Designing a minibinder for Aeromonas salmonicida acylphosphatase

A tyrosine, its aromatic ring tipped with a hydroxyl, sits on a helix of our target, the acylphosphatase of Aeromonas salmonicida. Around it lie a phenylalanine, several arginines and a glycine-rich loop. Nothing here has been assayed: every structure and every effect on binding is a model's prediction.

Target sequence: MGEQSFVVHVWGQVQGVGFRYFTRERALQLGLRGYAYNLADGSVEILICGPEQGVQMMLGWLEHGPRTAEVTRMEYEEAPPPQKGGFHTN

Starting binder, 79 residues: GPNIESPEDRQALVDLKKWHMMAKRDAKHAIRYGTRAERRRAVRKARNRKNSVKNLMKRYGVSPRELAQMVREDDAARQ

Folding the sequences together gives this model.
Amino acid sequence: MGEQSFVVHVWGQVQGVGFRYFTRERALQLGLRGYAYNLADGSVEILICGPEQGVQMMLGWLEHGPRTAEVTRMEYEEAPPPQKGGFHTN
Amino acid sequence: GPNIESPEDRQALVDLKKWHMMAKRDAKHAIRYGTRAERRRAVRKARNRKNSVKNLMKRYGVSPRELAQMVREDDAARQ
């Protein structure tokens, strides 16, 4: 019933392969808000917030990511929800 | 041969190319009408997306001409 909010970090072949685009598309399909940002160290930081079922499905999806990416490591933890709606990329 | 035989991989490349094309249009607008900061951000986004497309083109063995045709075919299928 309630909402969940997690910040997720992924490593691997996750930049330069459309990861943020497909992550945004999937998050919106699941009714989630947040962001997907490339970081300077080659990783991607994702914030996902919304209905519990959608967030849990998204966490499962992020373990592998889109077909164009290769996620080799993923970590996540509870985080404050975003202040704004929508799902953003840098 | 190219590794793009999967319909899903083909669609992913087309979608990513269209994402790049949108950033290119945004960059042209920002160059003409935006602040210096807006211009720099928009140009960086377009370059970043272009590089992602190039990486996948190399992975799948797809030339620029072939990708342009794939985009045209996708546009036609949506009509």

The binder meets this site mainly through helices 1 and 2. Each variant is built on, and compared with, the best design so far, called the template.

1. How does S52D compare with the template in affinity? Result: It is predicted to match it closely. On binder helix 2, Ser52 rests against target Gly16. Aspartate keeps that contact, hydrogen-bonds to the target's Gly18 backbone and forms a salt bridge with its Arg20. Meanwhile, binder Glu8 leaves target Arg67. The new polar contacts bring no clear net gain, and the template stays.

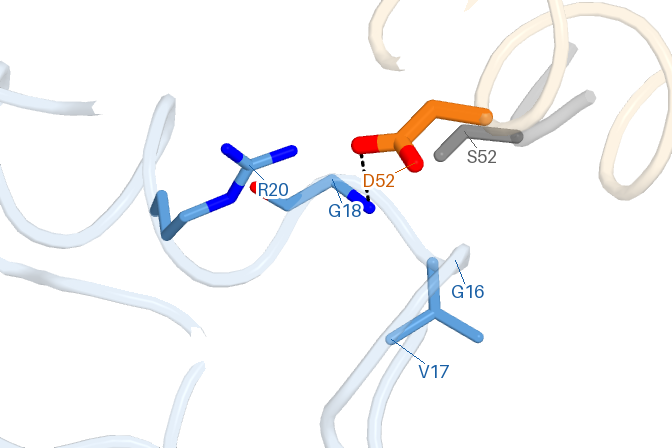
S52D, with the old side chain gray, the new one orange, and target Gly16, Val17, Gly18 and Arg20 blue. Throughout, dashed lines are the polar contacts of just the one model drawn; a bond that most other predictions lack is treated as absent in the text.

2. Is A12I+K45T worth pursuing? Result: No, it is predicted to bind worse. In the template, Ala12 on helix 1 lies against target Phe22, and Lys45 on helix 2 against target Asn90. The variant cannot be placed reliably on the target, so neither swap can be singled out.

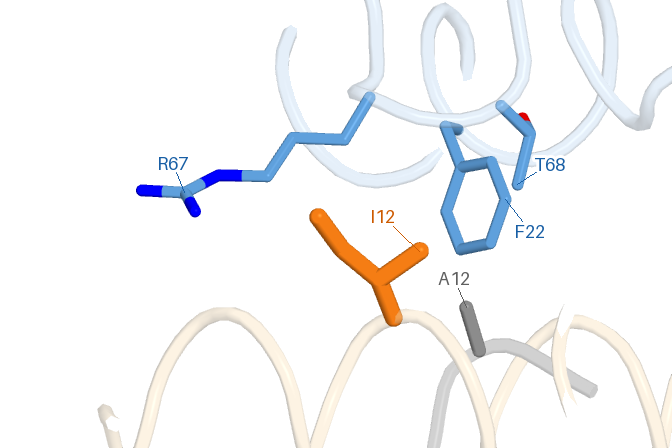
A12I, with target Phe22, Arg67 and Thr68.

3. How does R49L look for binding? Result: Promising, as predicted binding improves. Arg49 on binder helix 2 only grazes target Thr89, whereas leucine settles against target Tyr21. Binder Trp19 gains contact with target Phe22 and Glu25, binder Ser52 shifts from target Gly16 to Val17, and binder Asp15 leaves the tyrosine. A nonpolar side chain probably suits the aromatic ring better than a long, charged one. R49L is carried forward.

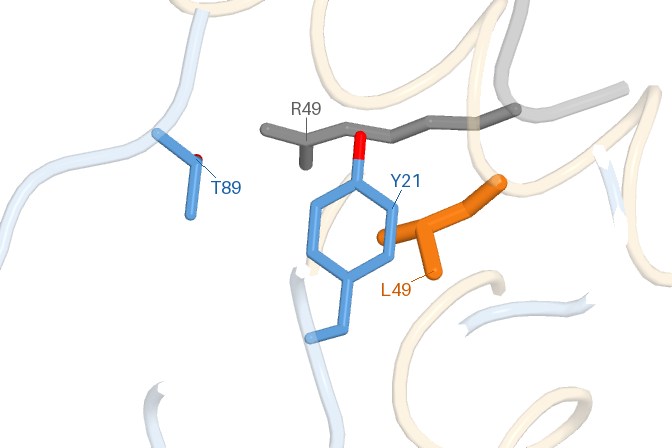
R49L, with target Tyr21 and Thr89.

4. How does M22R+S52D compare with the template? Result: It outperforms it in predicted binding. Position 22 on binder helix 1 has no lasting target contact as either residue. Binder position 52 trades contact with target Val17 for Gly16 and Gly18, hydrogen-bonding to the latter's backbone. Carboxylates suit exposed backbone amides, but S52D alone makes little difference on the earlier template, so the credit cannot be assigned. Both swaps join the template.

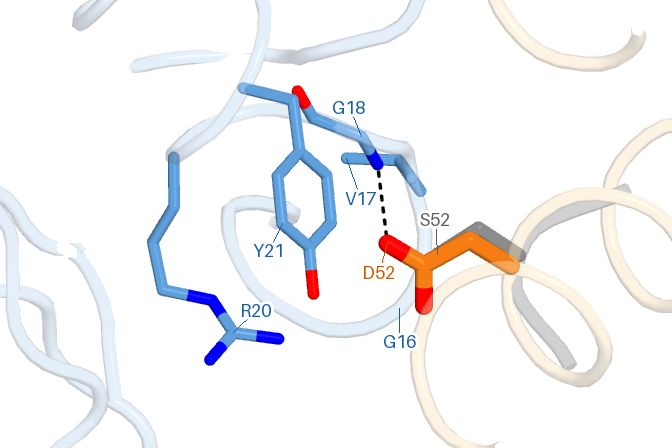
S52D, with target Gly16, Val17, Gly18, Arg20 and Tyr21.

5. Is W19R+L56M worth pursuing? Result: No, modelled binding is far worse. Trp19 on binder helix 1 spans target Tyr21, Phe22 and Glu25, while Leu56 on binder helix 2 covers target Val17 and Thr68. No dependable bound arrangement emerges for the variant. Losing the broad aromatic ring is a plausible cause, though either swap could be responsible.

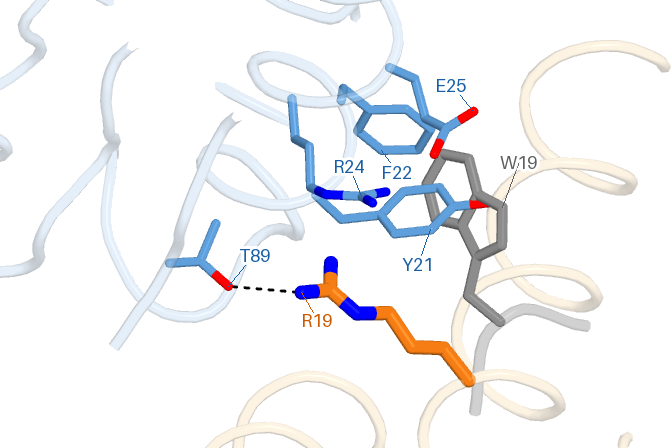
W19R, with target Tyr21, Phe22, Arg24, Glu25 and Thr89.

6. How does L16M+D52Y look? Result: Poor, as predicted binding deteriorates sharply. Leu16 on binder helix 1 touches target Gly18, Tyr21 and Phe22, and binder Asp52 holds the glycine-rich loop. The variant docks differently, with its Met16 on target Ala79 and Pro80 and its Tyr52 on target Val7, His9 and Glu45. Together, the swaps apparently spoil the original fit.

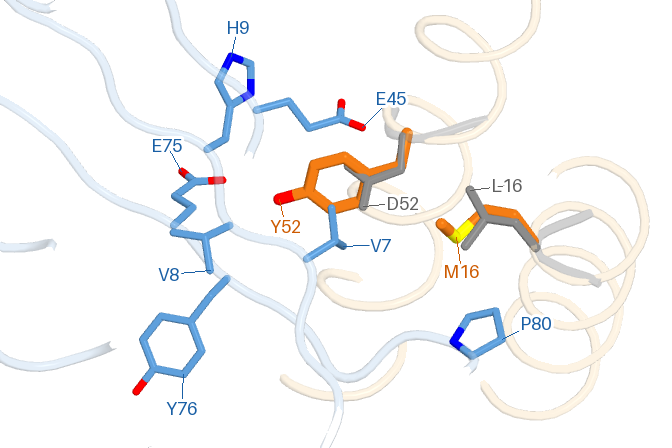
L16M+D52Y, with the old binder laid onto the new pose and target residues including Val7, His9, Glu45 and Pro80.

7. How does L56R measure up to the template? Result: It falls far short in predicted affinity. Binder Leu56 sits against target Val17 and Thr68, and with arginine there the model finds no convincing complex. That patch probably favors a nonpolar partner over a charge that is costly to bury.

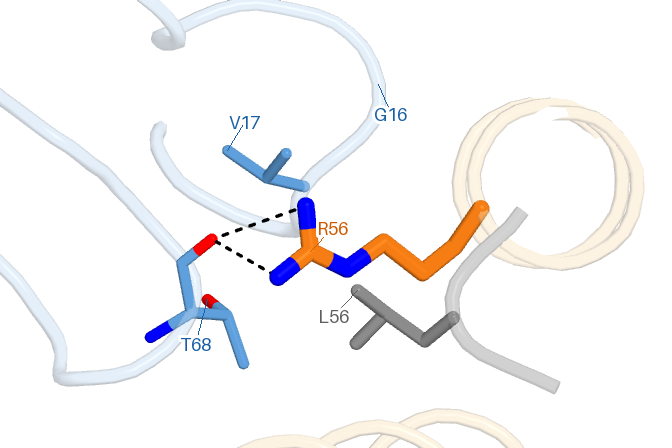
L56R, with target Gly16, Val17 and Thr68.

8. Is L16I worth pursuing? Result: No, it is expected to bind far worse. Isoleucine keeps the leucine's contact with target Phe22 but loses Gly18 and Tyr21. Binder Asp15 ends up near the like-charged target Glu25, binder Ser6 loses its hydrogen bond to target Arg67, and binder Asp52 no longer nestles against target Gly18. New contacts from binder Asp9 and Lys45 do not compensate. Since the two side chains are isomers, shape seems to matter here.

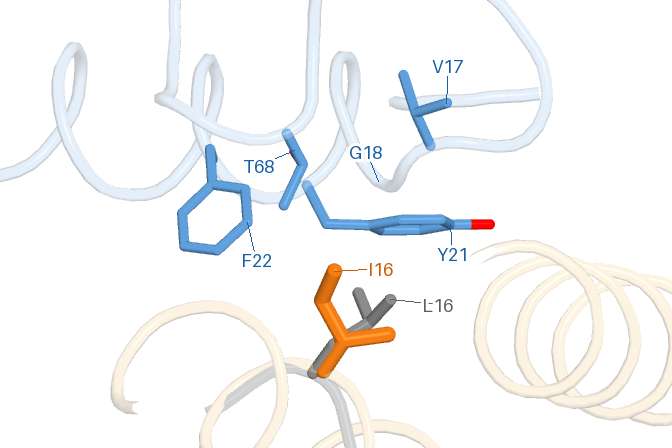
L16I, with target Val17, Gly18, Tyr21, Phe22 and Thr68.

9. How does S6T look for binding? Result: Unremarkable, with predicted binding about the same. In the binder loop before helix 1, serine and threonine both hydrogen-bond to target Arg67, as their similar chemistry would suggest. Binder Leu56 slips off target Val17 at no evident cost. The template keeps serine.

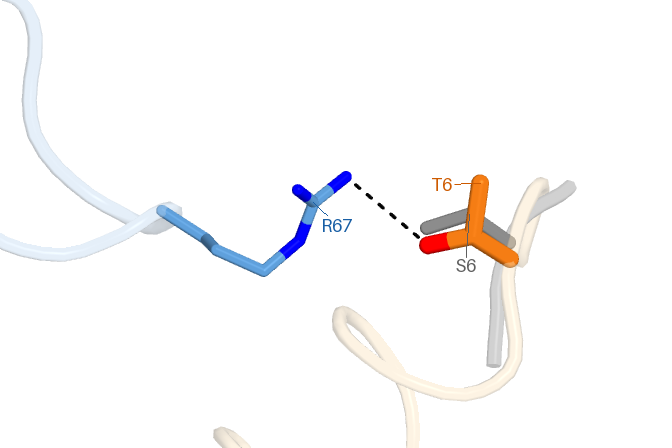
S6T, with target Arg67.

10. How does R59M compare with the template? Result: It probably falls short, though the prediction is uncertain. Arg59 on binder helix 2 hydrogen-bonds to the backbone of target Thr68. Methionine only brushes target Val17 and Thr68, and its side chain cannot donate that bond, which may explain a loss.

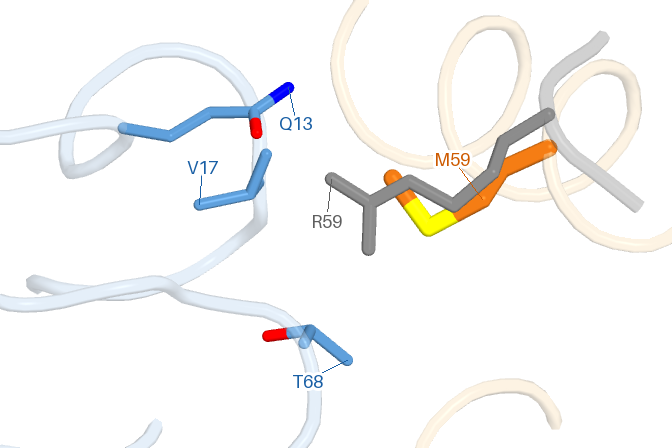
R59M, with target Gln13, Val17 and Thr68.

11. Is A12F+D15F worth pursuing? Result: No, computed binding is far worse. On binder helix 1, Ala12 rests on target Phe22 and Asp15 skims it. The variant has no trustworthy docked structure. The added rings may crowd this spot, but their effects cannot be separated.

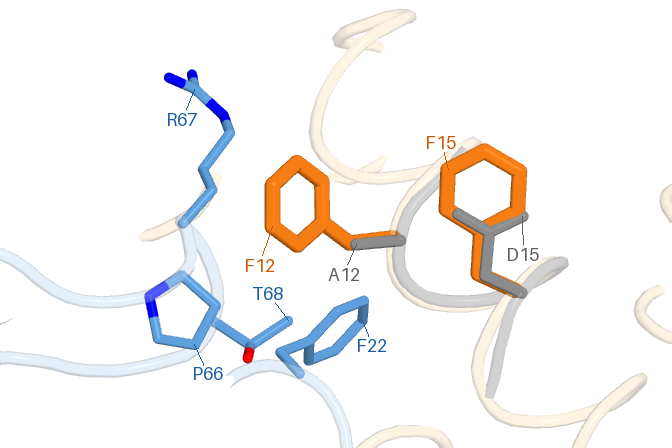
A12F+D15F, with target Phe22, Pro66, Arg67 and Thr68.

12. How does K45D look? Result: Very promising, as predicted binding improves greatly. Binder Lys45 hardly reaches target Tyr21. Aspartate hydrogen-bonds to the target's Tyr21 and Thr89 and forms a salt bridge with its Arg24. Nearby, binder Arg44 engages target Thr89 and Asn90, and binder Asn48 hydrogen-bonds to the tyrosine. The gain could come from these contacts or from removing a positive charge near target Arg24. K45D is carried forward.

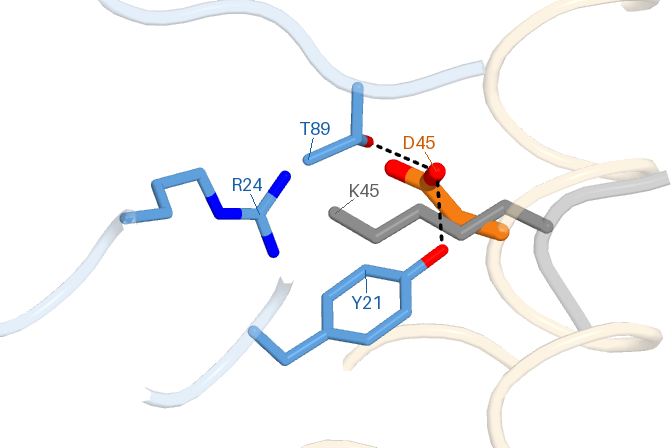
K45D, with target Tyr21, Arg24 and Thr89.

13. How does A12E+V14L compare with the template? Result: It is a close match in predicted affinity. Binder Glu12 keeps alanine's contact with target Phe22, reaches target Pro66 and Arg67, and hydrogen-bonds to the target backbone at Arg67 and Thr68. Position 14, also on binder helix 1, makes no steady contact either way. A longer side chain can evidently fit at binder position 12, though the cost of shedding water may offset its bonds. Neither swap is kept.

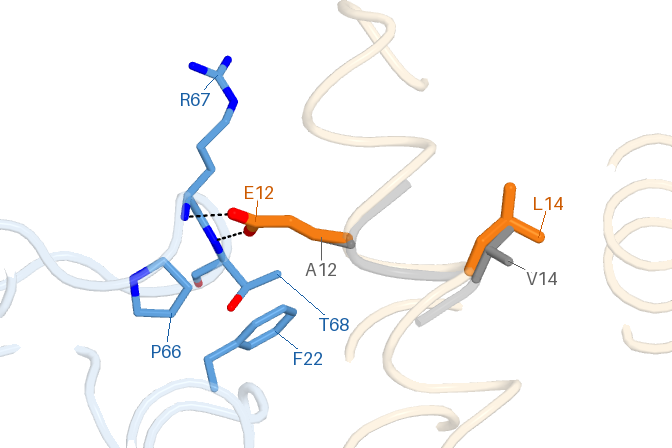
A12E+V14L, with target Phe22, Pro66, Arg67 and Thr68.

14. Is R25A worth pursuing? Result: Not for binding, which is predicted to stay about level. Neither residue at this position on binder helix 1 holds on to the target, which likely explains the tie. Binder Ser6 loses its hydrogen bond to target Arg67 without apparent penalty. The template stays.

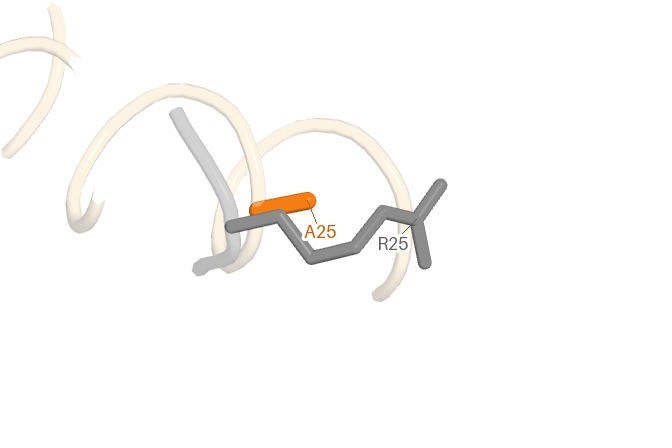
R25A, with no target residue near enough to be drawn.

15. How does D45L look for binding? Result: Unremarkable, with modelled binding essentially unchanged. Leucine gives up aspartate's hydrogen bonds and salt bridge and leans on target Tyr21. Binder Arg44 loses contacts with target Thr89 and Asn90, and binder Leu16 shifts from target Phe22 to Tyr21. The salt bridge thus appears dispensable: nonpolar packing may replace it, or much of the earlier gain may come from removing lysine. The template keeps aspartate.

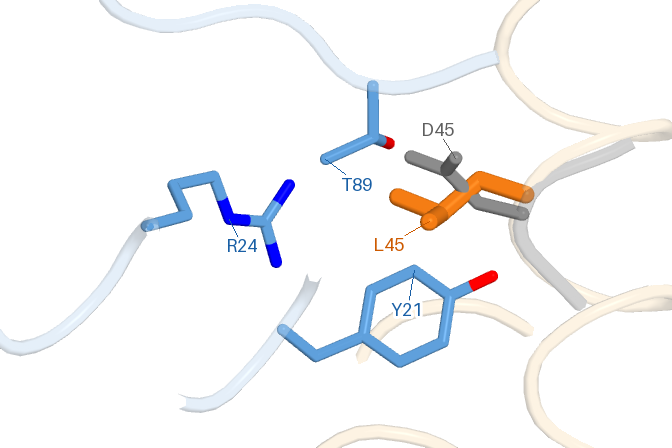
D45L, with target Tyr21, Arg24 and Thr89.

The best design overall is variant 12, which carries M22R+K45D+R49L+S52D and is predicted to bind far better than the start.

Final sequence: GPNIESPEDRQALVDLKKWHMRAKRDAKHAIRYGTRAERRRAVRDARNLKNDVKNLMKRYGVSPRELAQMVREDDAARQ

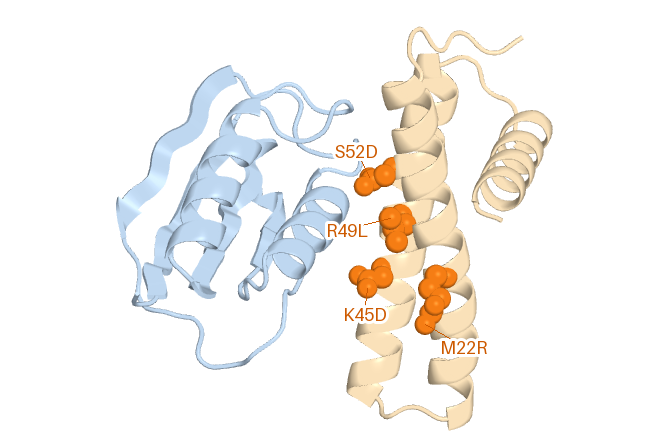
The final complex, with the target pale blue, the binder pale orange and the side chains that differ from the start as orange spheres.

So what does this target want? The predictions favor nonpolar cover for its Tyr21 and Phe22, supplied by binder Leu16, Trp19 and Leu49, and for its Val17 and Thr68, supplied by binder Leu56. At binder position 45, near target Arg24, they favor aspartate or leucine over lysine. Polar contacts complete the modelled interface: binder Asp52 and Asn55 bond to the backbone of the glycine-rich loop, binder Asp9 pairs with target Arg67, and binder Arg59 is probably worth keeping for its bond to target Thr68.

On the binder, the predictions argue against the positive residues tried at 45, 49 and 56, and against isoleucine at 16. Arginine at 19, tyrosine at 52 and bulky nonpolar residues at 12 and 15 also warrant caution, although each is tested only alongside another swap. Extra hydrogen bonds alone do not reliably improve predicted binding.